# Replacements in a minibinder against a SnoaL-like protein

The target was a SnoaL-like domain-containing protein from Actinomycetes.

Target sequence: MALTHQDRIDITDLVNGHGHLVDGGELDRLDELFTPDVTYDLHDFGRGELVGIAALRAAVEGAAGPVGHHVTNIVITEVDGASAAVRSKGIGVNADGTAGSVTYQDTVTHGPDGWRIIHRKVIGRRKPGPREVLERFGYSISDFSISIL

Starting binder: MSDRNGKYRRTTYEVEVESVEEALEIIKELPDPDAENMEIEIELDKDGDKLYLKIIVDEPFRVY

Predicted starting complex, target first:
Amino acid sequence: MALTHQDRIDITDLVNGHGHLVDGGELDRLDELFTPDVTYDLHDFGRGELVGIAALRAAVEGAAGPVGHHVTNIVITEVDGASAAVRSKGIGVNADGTAGSVTYQDTVTHGPDGWRIIHRKVIGRRKPGPREVLERFGYSISDFSISIL
Amino acid sequence: MSDRNGKYRRTTYEVEVESVEEALEIIKELPDPDAENMEIEIELDKDGDKLYLKIIVDEPFRVY
Repeated sequence: MALTHQDRIDITDLVNGHGHLVDGGELDRLDELFTPDVTYDLHDFGRGELVGIAALRAAVEGAAGPVGHHVTNIVITEVDGASAAVRSKGIGVNADGTAGSVTYQDTVTHGPDGWRIIHRKVIGRRKPGPREVLERFGYSISDFSISIL
Repeated sequence: MSDRNGKYRRTTYEVEVESVEEALEIIKELPDPDAENMEIEIELDKDGDKLYLKIIVDEPFRVY
């Protein structure tokens, strides 16, 4: 079964809803966007993956921003009639006026209450950081340690 | 920096390097901390006959 025009509209609204709910502090409505068992993959940011809405909410509440989450360049690729891959660009505006750029790689699935994100991978789009520099010199991730202050 | 309530991430990279020259080449390639809104501290320590480069990065933890 192919995705309908309405499915594509609904998936676009779903992806667009993230910034509205997070930036508006409506974190008790995240189940309108994500499955209860969502995987929010932050490996590119050194935080592994968050599993479940409670973990995502806690991470958002503990984060230093961004204060503005904007999504653009939404491209939907059908997997089947009940799931799709969604690729988009994210722009995070920070309180200090700086901005960050990411790519979202999403899997969305159709459930009883409509479309939801079941997997999101966030890929940073920035200049190579210290990890990438060390990797260029032949060092592996096992040579690193990460702590949260 | 210690009182950030999890809003900042400290990443410590520590690697055994072959020489001071290799350490300097790595340091030269690191991003400009002012341009990237991060703090970078660099230590080069000798432990016996081994040389260790430590790069300590403090940056805001952001959830995009």

All structures and outcomes here were predicted computationally, and none was tested experimentally.

## 1. Y13->F and Y64->L

Binder Y13, in the first strand, lay against target P130, R131, L134 and F144. The C-terminal Y64 nestled among target F45, P66, G92, G100 and V102, its backbone hydrogen-bonded to Y40 and Y104.

The mutant ranked far worse, with no reliable binding mode. Leucine may have underfilled the tyrosine's site, though either replacement could have been responsible.

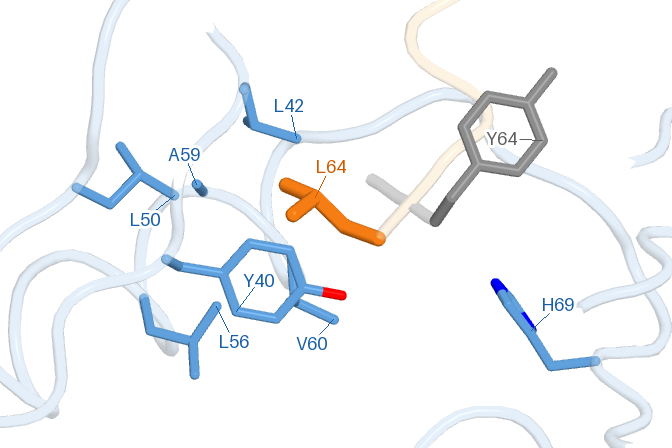
Y64->L near target Y40, V60 and H69, with the old side chain gray, the new one orange and target residues blue. The close-ups each come from a single predicted structure, whose polar contacts are dashed; some don't hold up in repeat predictions, and the text doesn't count them.

## 2. P60->G and F61->P

Binder P60 grazed target A64, while F61, in the terminal loop, touched target R47 and A63 and made a backbone hydrogen bond with A64.

Predicted affinity decreased sharply, and the binder could not be placed with confidence. Proline lacks an amide hydrogen and glycine adds flexibility, so the pair plausibly disturbed the loop.

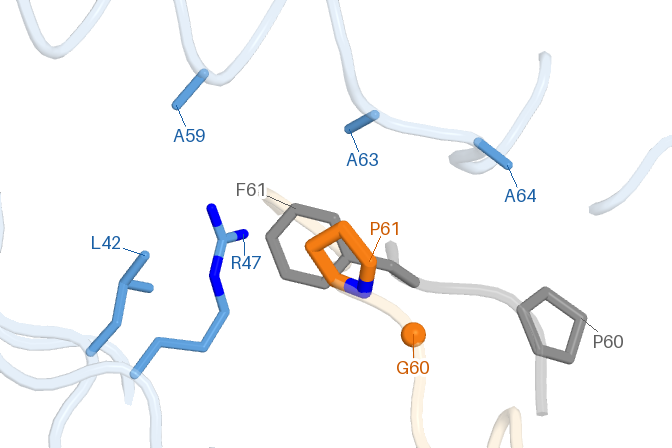
P60->G and F61->P beside target R47, A63 and A64.

## 3. L30->M and Y64->F

Binder L30, just past the helix, rested on target P130 and V133, and Y64 filled the site by target F45 and P66.

Conservative as these replacements were, the mutant ranked far worse and had no dependable pose. Y64's hydrogen bonds came from its backbone, so the contacts gave no simple explanation.

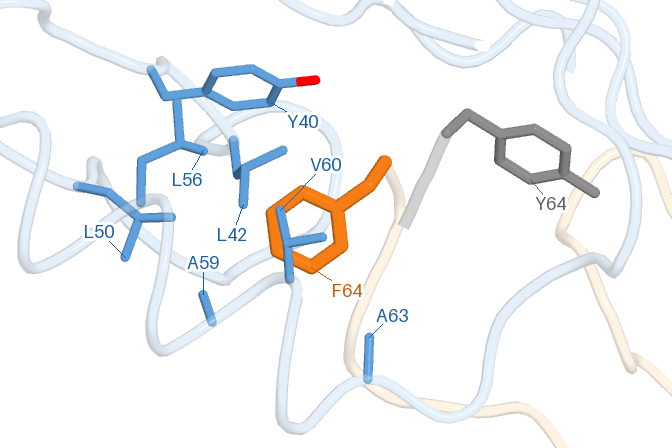
Y64->F near target Y40, L42 and V60.

## 4. R9->I

Binder R9, in the first strand, only brushed target F45, G46 and R47.

Predicted affinity increased, and this mutant became the parent sequence. I9 packed against target R47 and I148, and binder E59 gained a salt bridge to R47. Isoleucine suits a strand, and it probably helped both by adding nonpolar contact and by removing a positive charge beside the target's arginine.

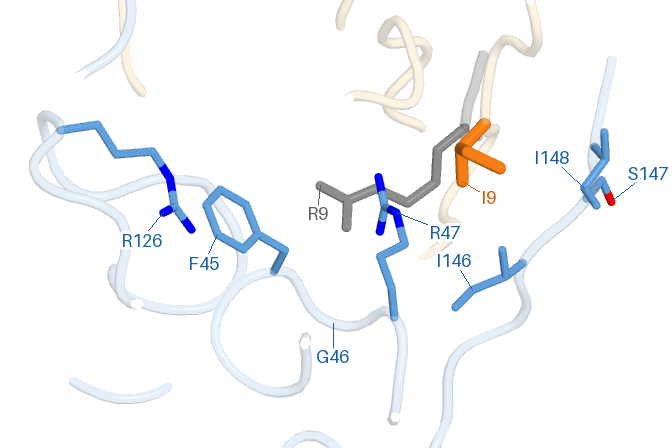
R9->I among target F45, R47 and I148.

## 5. V15->A and E25->Q

In the parent sequence, strand residue V15 touched target L134 and Y139, and helix residue E25 leaned on target F137.

This pair ranked worse. Q25 still reached F137, but A15 kept only Y139. Lost packing against L134 seemed the likelier cause, although the charge change could have contributed.

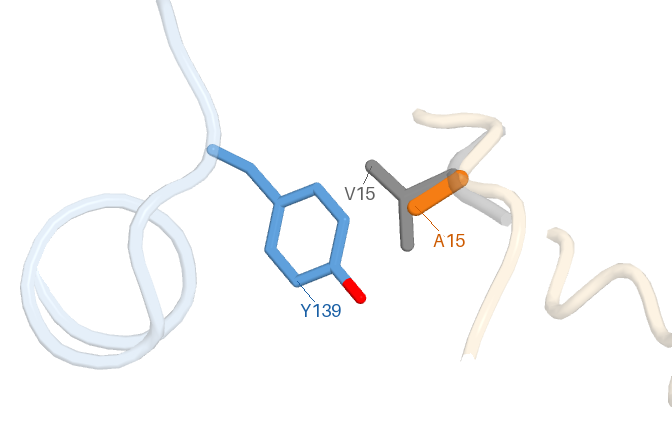
V15->A beside target Y139, with the old binder laid onto the new pose.

## 6. V15->I and Y64->Q

Binder V15 sat against target L134 and Y139, while Y64 packed around target F45, P66 and V102.

A large decrease in predicted affinity followed, leaving no credible complex. Polar glutamine probably suited this largely nonpolar site poorly. Every replacement of Y64 had now accompanied a collapse, though always alongside a second change.

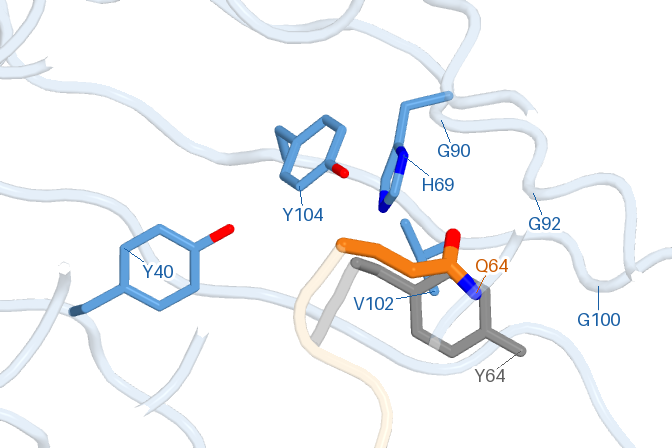
Y64->Q near target Y40, H69, V102 and Y104.

## 7. T12->I and F61->N

Binder T12 paired through its backbone with target S145. F61 lay on target L42 and R47 and kept its backbone bond to A64.

The mutant ranked better and took over as the parent sequence. I12 now bonded to and packed against target S147. N61 preserved the A64 bond and hydrogen-bonded to R47, while binder E59 lost its salt bridge. A polar partner may have suited that arginine better than a ring, but neither replacement was tried alone.

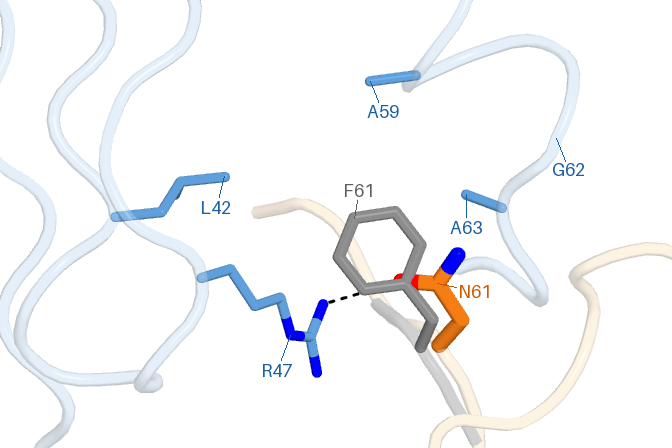
F61->N beside target L42, R47 and G62.

## 8. V15->L and L30->R

Binder V15 now touched target L134, Y139, D143 and F144, and L30 still covered target P130 and V133.

Predicted affinity decreased steeply, and no trustworthy pose emerged. Arginine brought charge to a nonpolar patch, but uncharged methionine there had also accompanied a collapse, so shape may have mattered. Leucine at 15 could equally have fitted badly.

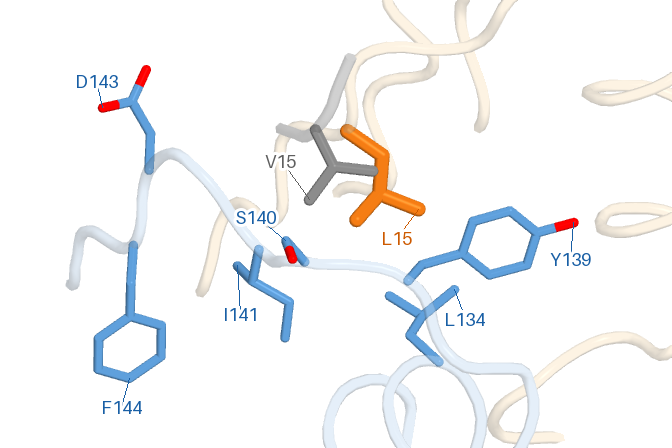
V15->L among target L134, Y139, D143 and F144.

## 9. V15->M and R62->L

Binder V15 occupied the patch around target L134 and Y139. R62, in the terminal loop, touched target G65, hydrogen-bonded to N94 and bonded to R47 through its backbone.

The result ranked worse than the parent sequence. M15 retained L134 and Y139 but lost D143 and F144, while L62 touched target G65 and P66 without either hydrogen bond. Binder G6 and K7 gained backbone bonds to target L149, apparently too little to offset a poorer fit at one or both positions.

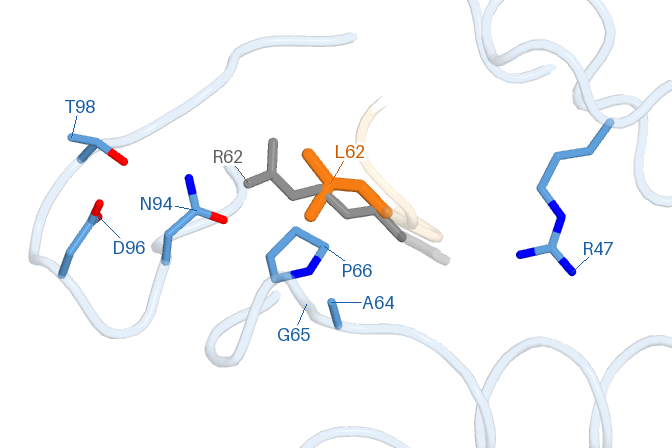
R62->L near target G65, P66 and N94.

## 10. I40->M and R62->Y

Binder I40, in the second strand, had no lasting target contact, whereas R62 engaged target R47, G65 and N94.

Predicted affinity was essentially unchanged. M40 just reached target P130, and Y62 spread over target A64, G65, P66 and N94. The bonds from binder G6 and K7 to L149 appeared again. Added packing may have balanced the lost hydrogen bonds.

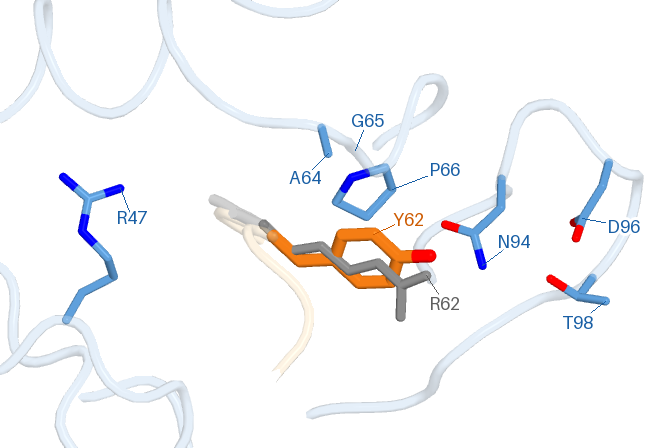
R62->Y over target A64, G65, P66 and N94.

## 11. Y8->W and R62->Y

Binder Y8 skimmed the target's terminal L149, and R62 made its hydrogen bonds to target R47 and N94.

The ranking held about level, so the parent sequence stayed. Y62 packed as before, and W8 joined G6 and K7 in backbone bonding to L149. Such bonds do not require an indole, which may explain why tryptophan offered no evident advantage.

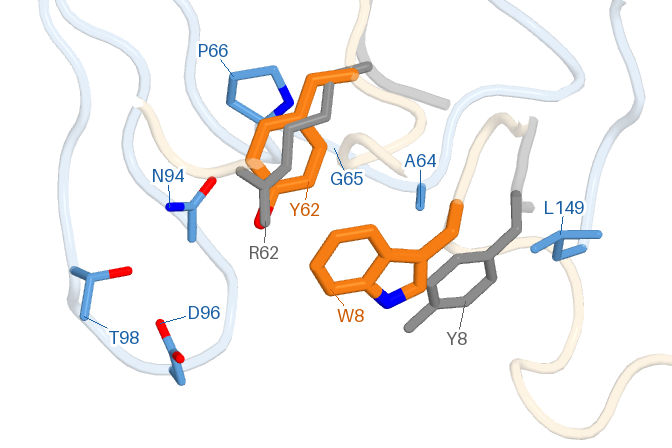
R62->Y and Y8->W with target P66, N94 and L149.

## 12. E22->L and R62->Y

Binder E22, in the helix, touched and hydrogen-bonded to target Y139, while R62 reached target R47, G65 and N94.

Predicted affinity increased, and both replacements entered the parent sequence. L22 packed on target F137, Y62 lay across target A64 to P66 and N94, and the G6 and K7 bonds to L149 returned. Since R62->Y had appeared in two neutral mutants, leucine against the phenylalanine ring was the likelier source of the gain, though it was never isolated.

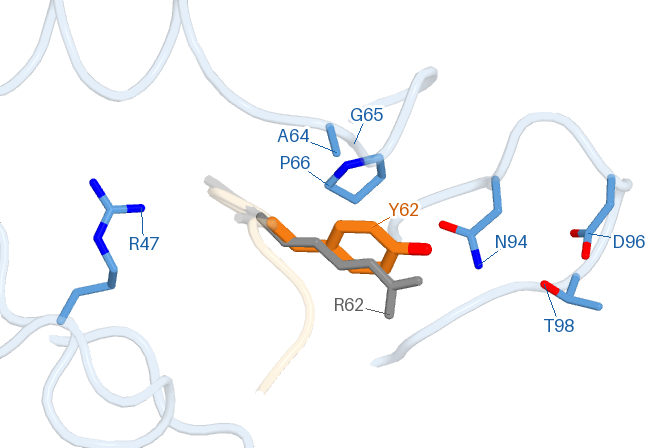
R62->Y near target R47, P66 and N94.

## 13. M1->L and Y8->W

Binder M1 made no persistent contact, and Y8 now had its own backbone bond to target L149.

This mutant ranked about the same. W8 kept the bond and added packing on L149, which L1 also grazed. Extra contact with the target's last residue seemed to be worth little.

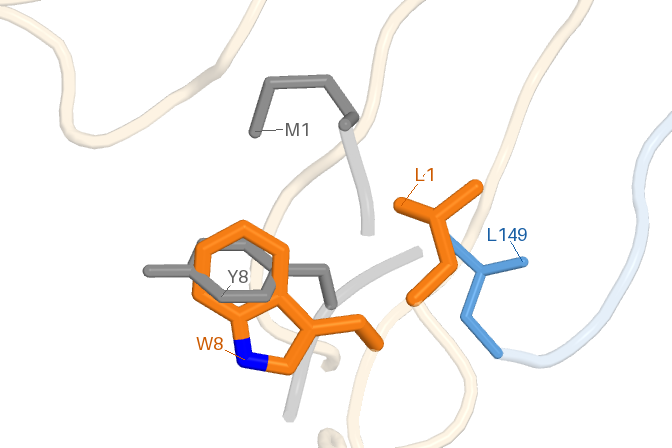
M1->L and Y8->W beside target L149.

## 14. V15->I and N61->V

Binder V15 touched target L134 and Y139. N61 hydrogen-bonded to target R47 and the G62 backbone, besides pairing with A64.

Predicted affinity decreased. I15 lost L134, V61 kept only backbone bonds, to target A64 and G65, and binder G6 and K7 released L149. Valine cannot reproduce asparagine's side-chain hydrogen bonds, but either replacement may have been costly. The pose survived with I15, which pointed toward Y64->Q in mutant 6.

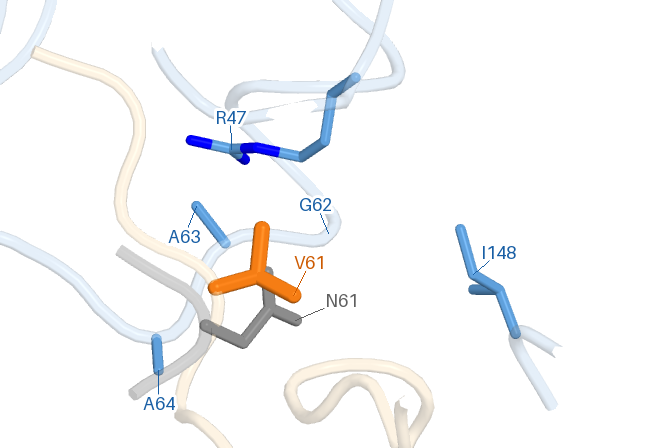
N61->V near target R47, G62 and A64.

## 15. S2->E and E14->V

Neither S2, near the binder's N-terminus, nor E14, in its first strand, touched the target consistently.

The ranking barely moved. Both new side chains also stayed clear of the target, presumably leaving the interface as it was.

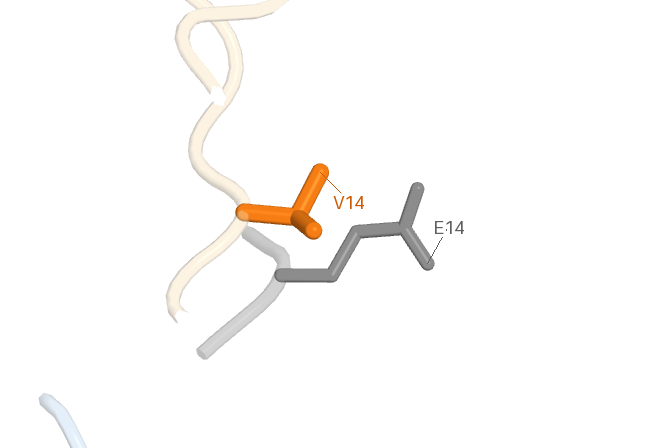
E14->V, with no target residue close enough to draw.

## 16. Y62->E

Binder Y62 covered target A64, G65, P66 and N94.

Predicted affinity stayed much the same, and tyrosine was retained. E62 packed only on G65 but restored the backbone bond to target R47. This single replacement suggested that the ring was dispensable.

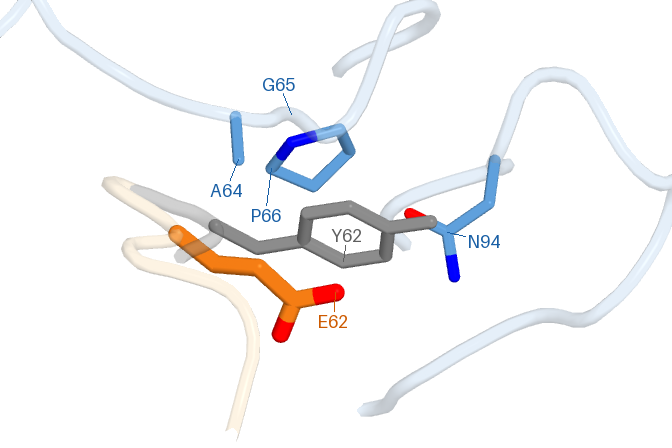
Y62->E beside target A64, G65, P66 and N94.

## The final design and the target's preferences

Mutant 12 was the best overall, carrying R9->I, T12->I, E22->L, F61->N and R62->Y. It ranked far better than the starting binder, with a confidently predicted interface.

Final binder: MSDRNGKYIRTIYEVEVESVELALEIIKELPDPDAENMEIEIELDKDGDKLYLKIIVDEPNYVY

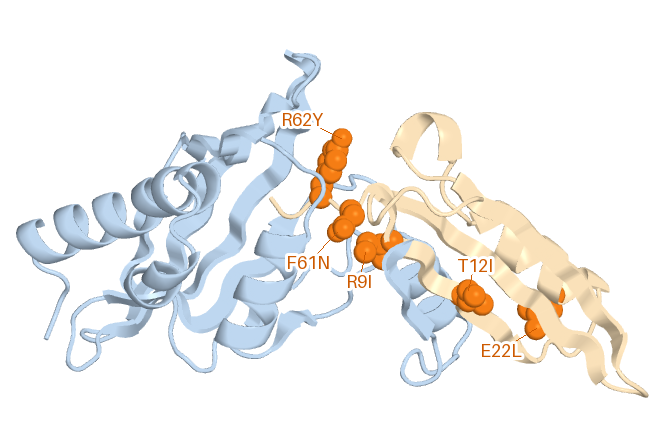
The final complex, with the target pale blue, the binder pale orange and side chains that differ from the start as orange spheres.

The predictions favored a binder whose first strand paired with target S145 to L149. Isoleucine at binder position 9, against target R47 and I148, was the only gain traced to a single replacement. Isoleucine at 12 came with another gain.

On the target surface formed by P130, V133, L134, F137 and Y139, the predictions favored nonpolar packing from binder Y13, V15, L22, I26 and L30. Every mutant that replaced V15 or L30 ranked lower, although each carried a second change.

In the binder's terminal loop, they favored a hydrogen-bonding asparagine at 61, V63 against target A59 and A63, and tyrosine at 64. Position 62 tolerated arginine, tyrosine or glutamate, and changes at 1, 2, 8, 14 and 40 made little apparent difference. On this mostly paired evidence, the changes to avoid were replacing Y64, V15 or L30, and combining glycine at 60 with proline at 61.